The target is an ECF subfamily sigma-24 subunit of RNA polymerase from Rhodocyclales, one of the factors that direct bacterial transcription to particular promoters.

Target sequence: MPALEDQQDRLMAAVPNLRRYARALIGNRSRADDLVRDTLEYACSRTATRPCPQDIRPCLLGIMHQRYFAGGGREVSGGSPVRTSEASPVDAALQALPDEQRAILLLIVLERMTCEEVASVIGWSVASVIGSLSLGRDKLRTQLDTAARASLP

The site is mostly helical. Arginines, including Arg20, Arg112 and Arg137, lie among nonpolar residues such as Val90, Val109, Leu110 and Leu144, along with the acidic Asp145.

The binder is a 94-residue miniprotein that initially has no reliably predicted placement on the target.

Starting binder: SKSKIKNMLADFLMKIVEKAMPIVKSKKDKKILKKAKKMLKKYKKDDDDDDGKKGKIKKKFIKRLKKLTDIFKKLLGFFDDDSDVVPIFIFLLQ

Predicted starting complex, target first:
Amino acid sequence: MPALEDQQDRLMAAVPNLRRYARALIGNRSRADDLVRDTLEYACSRTATRPCPQDIRPCLLGIMHQRYFAGGGREVSGGSPVRTSEASPVDAALQALPDEQRAILLLIVLERMTCEEVASVIGWSVASVIGSLSLGRDKLRTQLDTAARASLP
Amino acid sequence: SKSKIKNMLADFLMKIVEKAMPIVKSKKDKKILKKAKKMLKKYKKDDDDDDGKKGKIKKKFIKRLKKLTDIFKKLLGFFDDDSDVVPIFIFLLQ
């Protein structure tokens, strides 16, 4: 009983991080909220049979990563590439990245996970995570450079 | 390239200041926003003089940007969609 209540409190404390990550990943607020809800439902079901470790935030972000890709990624959750005039250039550049490069970059940069932590929670080698991050960084810089040219008079 | 990214971040933060100015009612908070506006304009101009040619961004600039973002976060609550991009900019500037 006390361990279950503590687990639920830890899950709820992580909601702001899950929401932040999902919104950056998907670029659609409604679909991001759906992913957050799906992640929490899955984690609650999993907690009943296998408790999360003490540092629950990396675990939940890993679950969200798995749920996102199990659900088809951008094709189901994000739809077409971002076309809104109100999106920041960074948001547009992020949405232009391949799904896995965007997801890994956000886990490391936005959620401050180490490459080792990301590798552990998504089941990749550390080298593959580092490679994906490097490619994502290069593509982001290219996309932002293109956006800067498009915004000039 | 890092010079362009710095300018994009400064422009992004400037848009936040301009959106916030009419909403903020406290004279103290308006003064803080006016200081932030002047600082952003100064950092945008200074980029082309010293550090842009090497592609390095001064640690002092990044430190001040982090402080500015913290002020906006506490004061204005503007960190739903708009604040998510600041860590990305800092990552690209390092």

All structures and binding effects here are computed, and none is measured. Each step mutates the incumbent, the best binder so far, and is compared with it.

Problem: What do Val85→Gly and Phe89→Ile, both in the binder's fourth helix, do to the starting design?

Solution: The variant comes out behind in the prediction and is dropped. Neither design docks convincingly, so contacts cannot explain the difference.

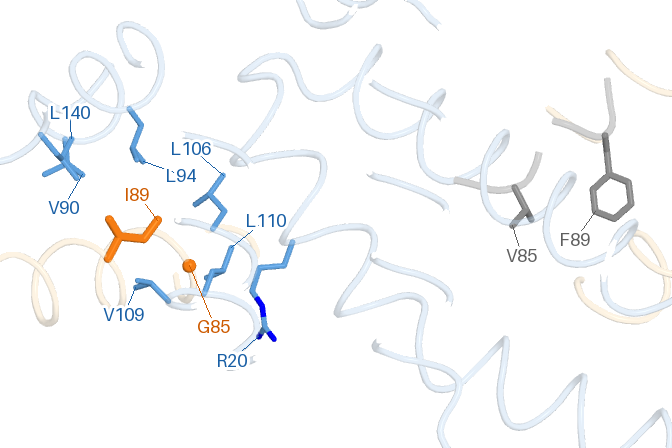
Val85→Gly and Phe89→Ile near target Val90, Leu94 and Leu110, with the old binder overlaid on the new pose, old side chains gray, new ones orange and target residues blue. Only one of the repeated predictions is pictured each time, with dashes for its possible hydrogen bonds; the description keeps to bonds found in a majority of the models.

Problem: How does the binder respond to Lys19→Arg in helix 1 and Pro87→Glu in helix 4?

Solution: Predicted affinity is higher, and both mutations are kept. A credible pose appears, in which Glu87 rests against target Leu110 and forms a salt bridge with target Arg112, while binder Arg19 makes no lasting contact. Removing a proline may steady the helix, and an acid suits this basic neighborhood, though neither mutation is tested alone.

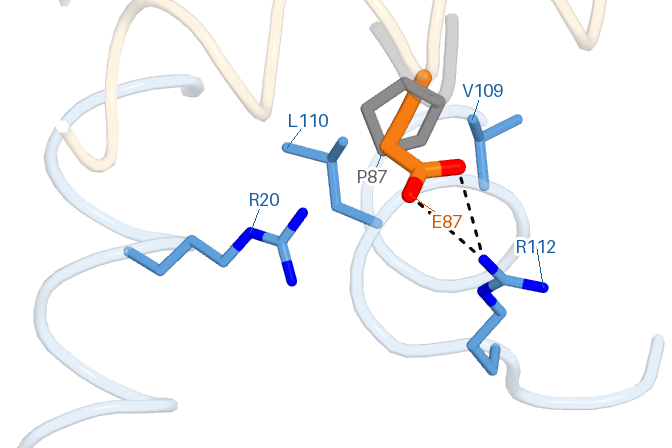
Pro87→Glu with target Arg20, Val109, Leu110 and Arg112.

Problem: What follows from Asp84→Val, alone, in helix 4?

Solution: The modelled interaction gets stronger, and Val84 joins the incumbent. Aspartate had a salt bridge with target Arg20 and touched Leu110. Valine gives up the bridge but packs against target Arg20, Ala24 and Leu110. Binder Ser83 now hydrogen-bonds to Arg20, and binder Phe89 meets target Leu144 as binder Met8 leaves it. Nonpolar packing appears to be worth more here than a charge pair.

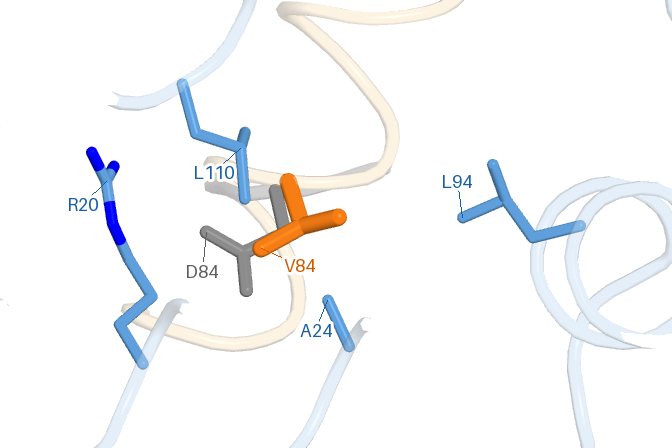
Asp84→Val with target Arg20, Ala24, Leu94 and Leu110.

Problem: Does Met8→Val in helix 1, with Gly52→Glu in helix 3, help or hurt?

Solution: The pair is inferior by the score and is discarded. Position 8 moves from target Pro89 to Ala148, while position 52 stays clear of the target. Binder Phe12 picks up target Ser88 and Pro89, but binder Lys4 loses target Ala148 and binder Leu92 loses target Arg137. This reshuffling may be the cost, although an effect of Glu52 on the fold is also possible.

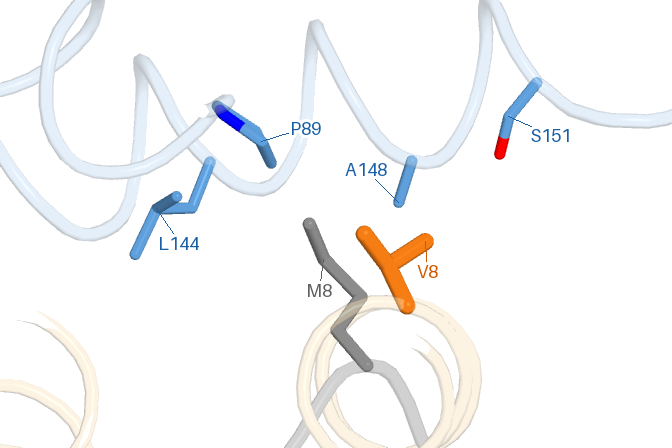
Met8→Val with target Pro89, Leu144, Ala148 and Ser151.

Problem: What happens with Lys4→Gln in helix 1 and Ile88→Val in helix 4?

Solution: Predicted affinity is about the same, so the incumbent stays. Glutamine still touches target Ala148 and removes a positive charge from beside target Arg149. Ile88 reaches target Val90, Leu94, Val109 and Leu140, whereas the shorter valine keeps only Val90. Relieved repulsion, plus a renewed contact between binder Met8 and target Leu144, may offset the thinner packing.

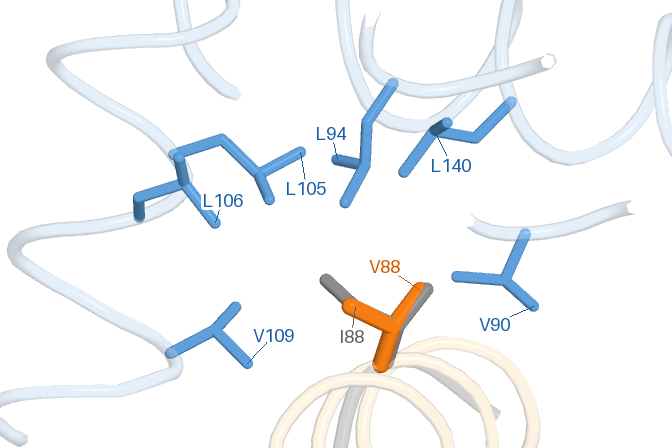
Ile88→Val with target Val90, Leu94, Val109 and Leu140.

Problem: What comes of Ser1→Gly at the binder's N-terminus and Ile5→Phe in helix 1?

Solution: The two designs finish roughly level in the prediction, and neither mutation is kept. Glycine loses serine's faint touch on target Asp145. Phenylalanine retains isoleucine's contact with target Arg141 and adds Leu144, but binder Met8, Phe89 and Leu92 each lose a contact. The larger ring seems to redistribute packing with no net benefit.

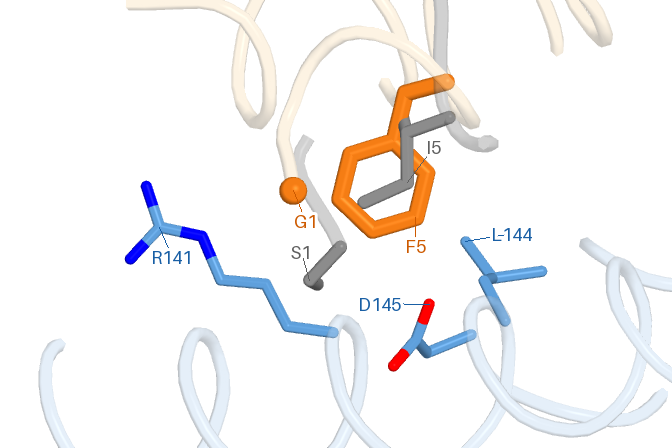
Ser1→Gly and Ile5→Phe with target Arg141, Leu144 and Asp145.

Problem: How does helix 4 take Asp80→Lys together with Phe91→Arg?

Solution: The modelled interaction gets far weaker, and the variant is rejected. It no longer has a dependable pose. In the incumbent, Asp80 lies against target Arg20, and Phe91 packs among target Leu105, Val109, Leu133 and Arg137, with a backbone hydrogen bond to Arg137. Both mutations put positive charge beside arginines, and one also removes a ring from a largely nonpolar patch, so either could be responsible.

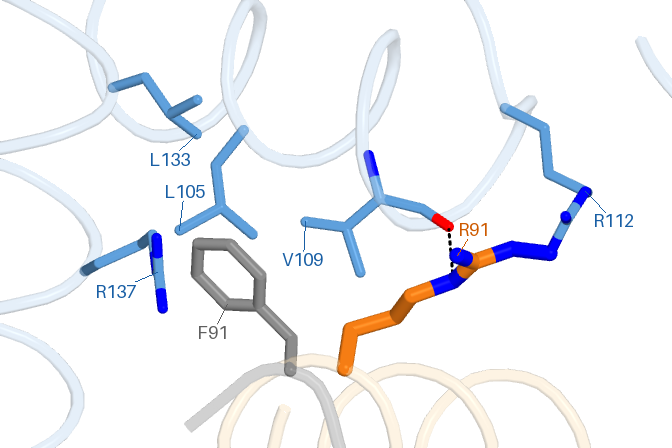
Phe91→Arg with target Leu105, Val109, Leu133 and Arg137.

Problem: Where do Lys73→Leu in helix 3 and Ile88→Gln in helix 4 leave the design?

Solution: It falls far behind in the prediction and is set aside. No trustworthy placement remains. Taking Lys73 away from target Arg112 should ease repulsion, so suspicion falls on Gln88, which brings a polar amide to the spot surrounded by target Val90, Leu94, Val109 and Leu140. The earlier tolerance of valine fits a need for nonpolar character here.

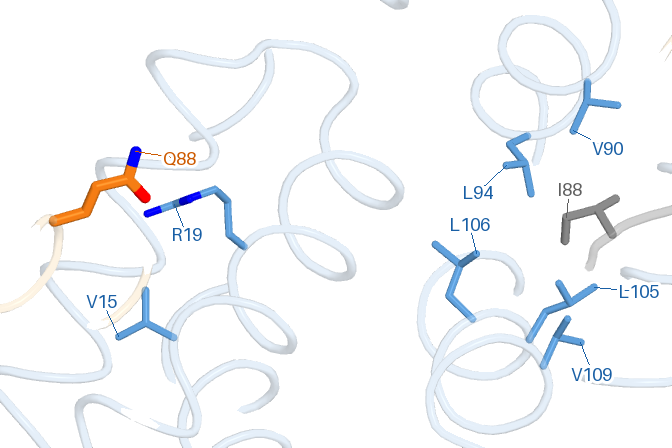
Ile88→Gln, overlaid on the earlier design's pose, with target Val90, Leu94, Leu105 and Val109.

Problem: What if Phe91→Arg is paired with Phe89→Val in the same helix?

Solution: Predicted affinity is much lower, and the incumbent stands. Docking again becomes uncertain. Binder Phe89 had covered target Val90 and Leu144, so this variant removes two interface rings. Both designs carrying Arg91 lose their pose, which suggests that its nonpolar surroundings disfavor a positive charge, without isolating the effect.

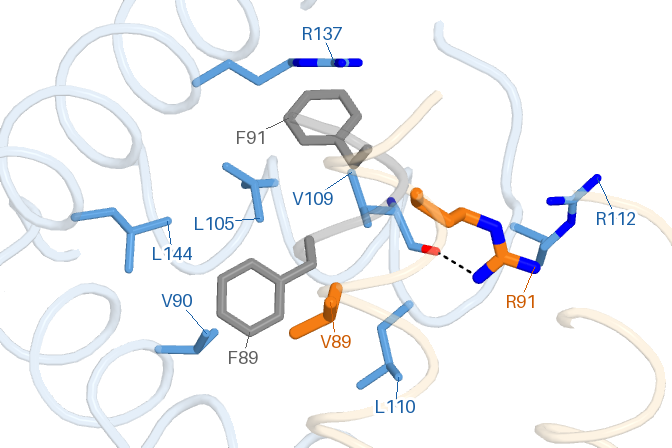
Phe89→Val and Phe91→Arg with target Val90, Val109, Arg137 and Leu144.

Problem: What is the effect of Lys4→Arg in helix 1 and Phe78→Asn in the loop before helix 4?

Solution: This variant comes out ahead in the prediction and becomes the incumbent. Like lysine, Arg4 touches target Ala148 and sits near the positive Arg149, but it also packs against Arg149 and forms a salt bridge with target Asp145. Asn78 grazes target Arg29, where phenylalanine made no stable contact, and binder Met8 regains target Leu144. Arginine's reach and broad charged tip plausibly help, though the loop may contribute too.

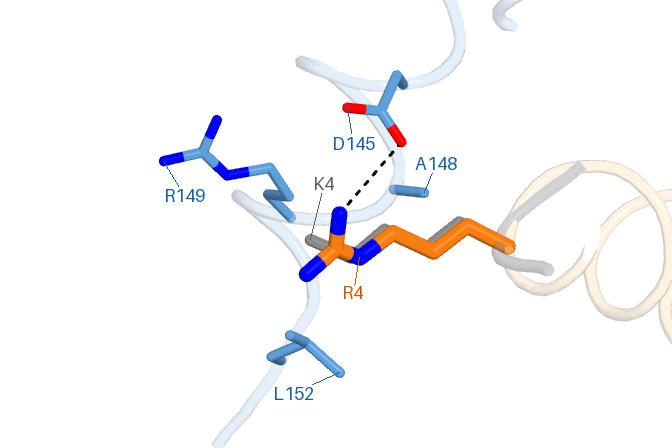
Lys4→Arg with target Asp145, Ala148, Arg149 and Leu152.

Problem: How does Asp80→Gly in helix 4 fare by itself?

Solution: The modelled interaction gets weaker, so Asp80 stays. Aspartate packs against target Arg20, which glycine hardly reaches. This single mutation shows that the position matters, probably through some mix of packing, negative charge near arginines and glycine's tendency to loosen a helix.

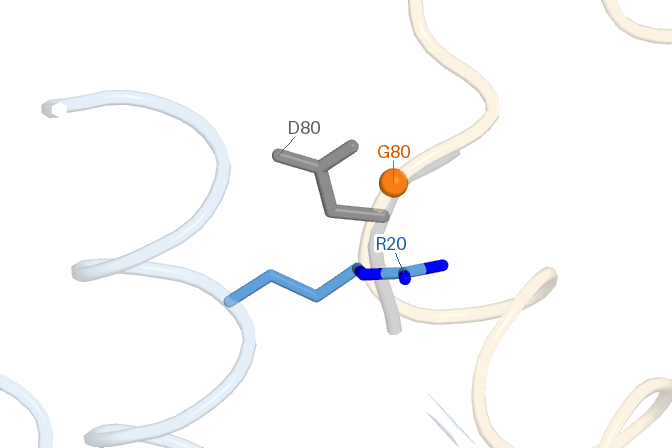
Asp80→Gly with target Arg20.

Problem: What do Arg4→Ala in helix 1 and Ser83→Ala in helix 4 change?

Solution: Predicted affinity drops, and both are discarded. Ala4 only brushes target Ala148, losing the salt bridge to Asp145 and the packing on Arg149. Ala83 cannot make serine's hydrogen bond to target Arg20. Several neighboring contacts shift as well, but losing two polar links is the likeliest explanation.

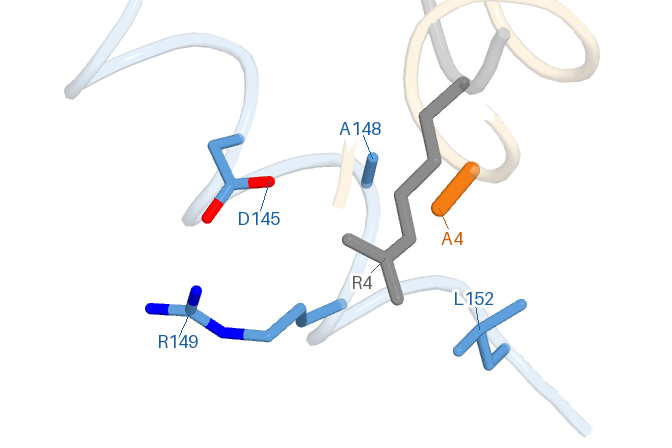
Arg4→Ala with target Asp145, Ala148, Arg149 and Leu152.

Problem: How do Asp80→Asn and Phe91→Leu, both in helix 4, compare with the incumbent?

Solution: They are inferior by the score and are not retained. Asparagine still lies against target Arg20 but has no charge. Leucine keeps target Leu105, Val109 and Arg137 while losing Leu133. The pose survives, unlike with Arg91, yet weaker electrostatic attraction, a less completely filled patch or both may account for the decline.

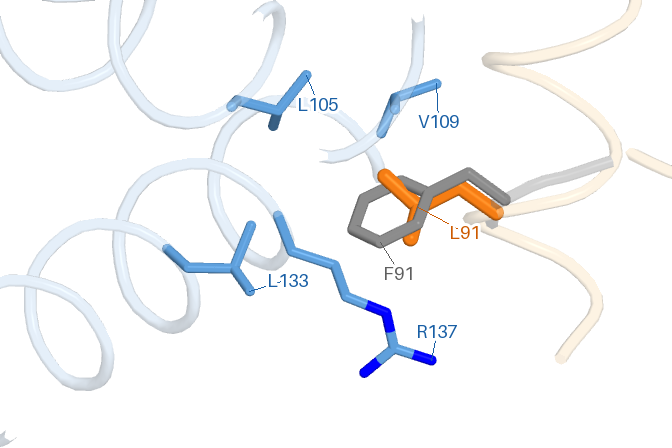
Phe91→Leu with target Leu105, Val109, Leu133 and Arg137.

Problem: What results from Ser1→Gly at the N-terminus with the loop reversion Asn78→Phe?

Solution: The variant trails in the prediction, leaving the incumbent in place. Gly1 gains a backbone hydrogen bond to target Asp145, which serine only skimmed, while Phe78 loses asparagine's light touch on target Arg29. These contacts explain little. Since Gly1 also appeared in a neutral step, the exposed loop may simply prefer asparagine.

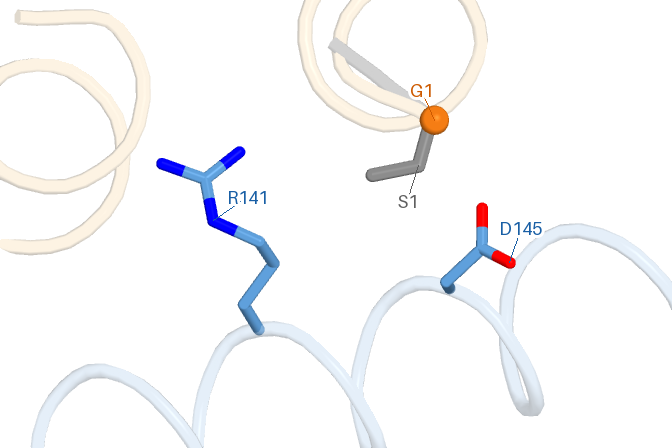
Ser1→Gly with target Arg141 and Asp145.

Problem: What about Asn78→Lys in that loop, with Val84→Thr in helix 4?

Solution: Predicted binding is weaker, and neither mutation goes forward. Lys78 does not engage the target, losing the slight contact with Arg29. Threonine is shaped like valine but swaps a methyl for a hydroxyl, and it keeps target Leu110 while losing Arg20 and Ala24. That fits a nonpolar preference at position 84, though the lysine may share the blame.

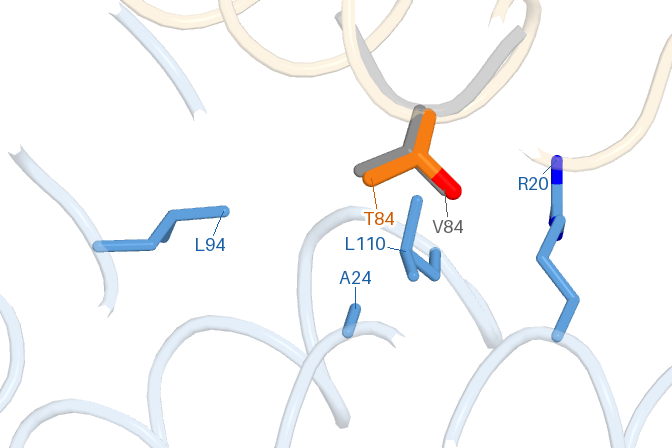
Val84→Thr with target Arg20, Ala24, Leu94 and Leu110.

Problem: How does the prediction respond to Asp80→Glu and Ser83→Pro in helix 4?

Solution: The modelled interaction weakens greatly, and the pair is rejected. Glu80 forms a salt bridge with target Arg29 in place of aspartate's packing on Arg20, and Pro83 loses serine's hydrogen bond to Arg20. Binder Lys73 also approaches the like-charged target Arg112. Proline may distort the start of the helix, and the new bridge evidently does not compensate.

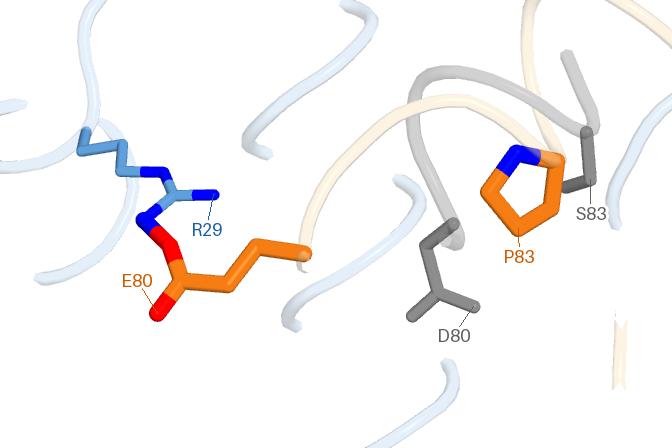
Asp80→Glu and Ser83→Pro with target Arg29, the old binder overlaid on the new pose.

Problem: What do Ile5→Val in helix 1 and Val84→Ser in helix 4 bring?

Solution: Lower predicted affinity, so the incumbent is unchanged. Position 5 exchanges target Arg141 for Leu144. Serine, like threonine, holds on to target Leu110 but loses Arg20 and Ala24. Although Val5 could contribute, every polar residue tried at position 84 belongs to a design that trails its valine counterpart.

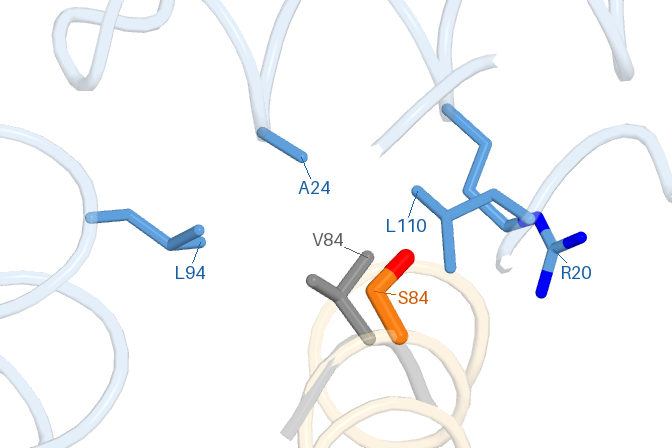
Val84→Ser with target Arg20, Ala24, Leu94 and Leu110.

Problem: What happens when helix 1 receives Met8→Asn and Phe12→Ile?

Solution: The variant is superior by the score, and both mutations are kept. Met8 touched target Pro89, Leu144 and Ala148. Asn8 keeps only Ala148, while Ile12 takes over Pro89, where phenylalanine had no persistent contact. Binder Asp80 gains a salt bridge with target Arg19, and binder Ile5 reaches target Asp145. Against this, binder Val84, Ile88 and Phe89 each lose a contact, and binder Lys73 nears target Arg20. A small reseating of the binder may explain the gain, which cannot be assigned to either mutation.

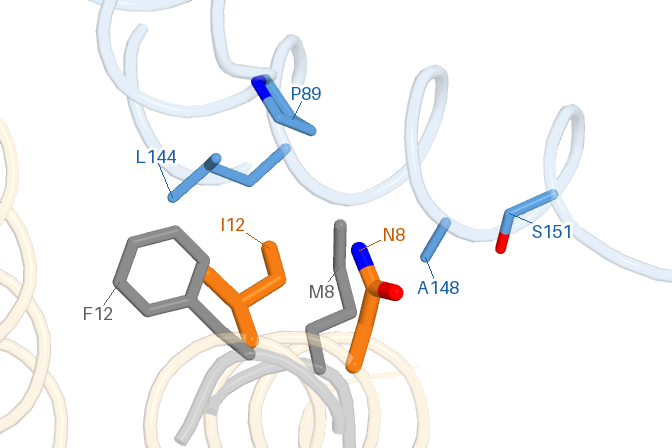
Met8→Asn and Phe12→Ile with target Pro89, Leu144, Ala148 and Ser151.

This last variant is the best overall, far ahead of the start in the prediction and with a confidently modelled interface. It carries Lys4→Arg, Met8→Asn, Phe12→Ile, Lys19→Arg, Phe78→Asn, Asp84→Val and Pro87→Glu.

Final binder: SKSRIKNNLADILMKIVERAMPIVKSKKDKKILKKAKKMLKKYKKDDDDDDGKKGKIKKKFIKRLKKLTDIFKKLLGNFDDDSVVVEIFIFLLQ

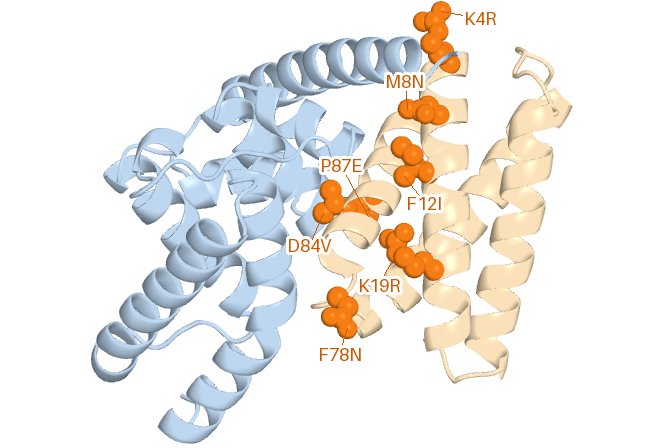
The final complex, with the target pale blue, the binder pale orange and side chains that differ from the start as orange spheres.

The predictions favor a binder whose fourth helix presents a nonpolar face bordered by acids. Val84 packs on target Arg20 and Leu110, Ile88 on target Val90 and Leu140, and Phe91 on target Val109 and Arg137. Around them, binder Asp80 pairs with target Arg19 and Arg23, Glu87 pairs with target Arg20 and Arg112, and Ser83 hydrogen-bonds to target Arg20. Helix 1 adds Arg4 against target Asp145, a nonpolar residue at position 5 against target Arg141 and Leu144, and the combination of Asn8 and Ile12 over target Ala148 and Pro89.

The predictions disfavor polar side chains at binder positions 84 and 88, positive charge at 80 and 91, glycine at 80 and proline at 83 or 87. Only the preferences for valine over aspartate at 84 and aspartate over glycine at 80 rest on single mutations; the others are inferred from pairs.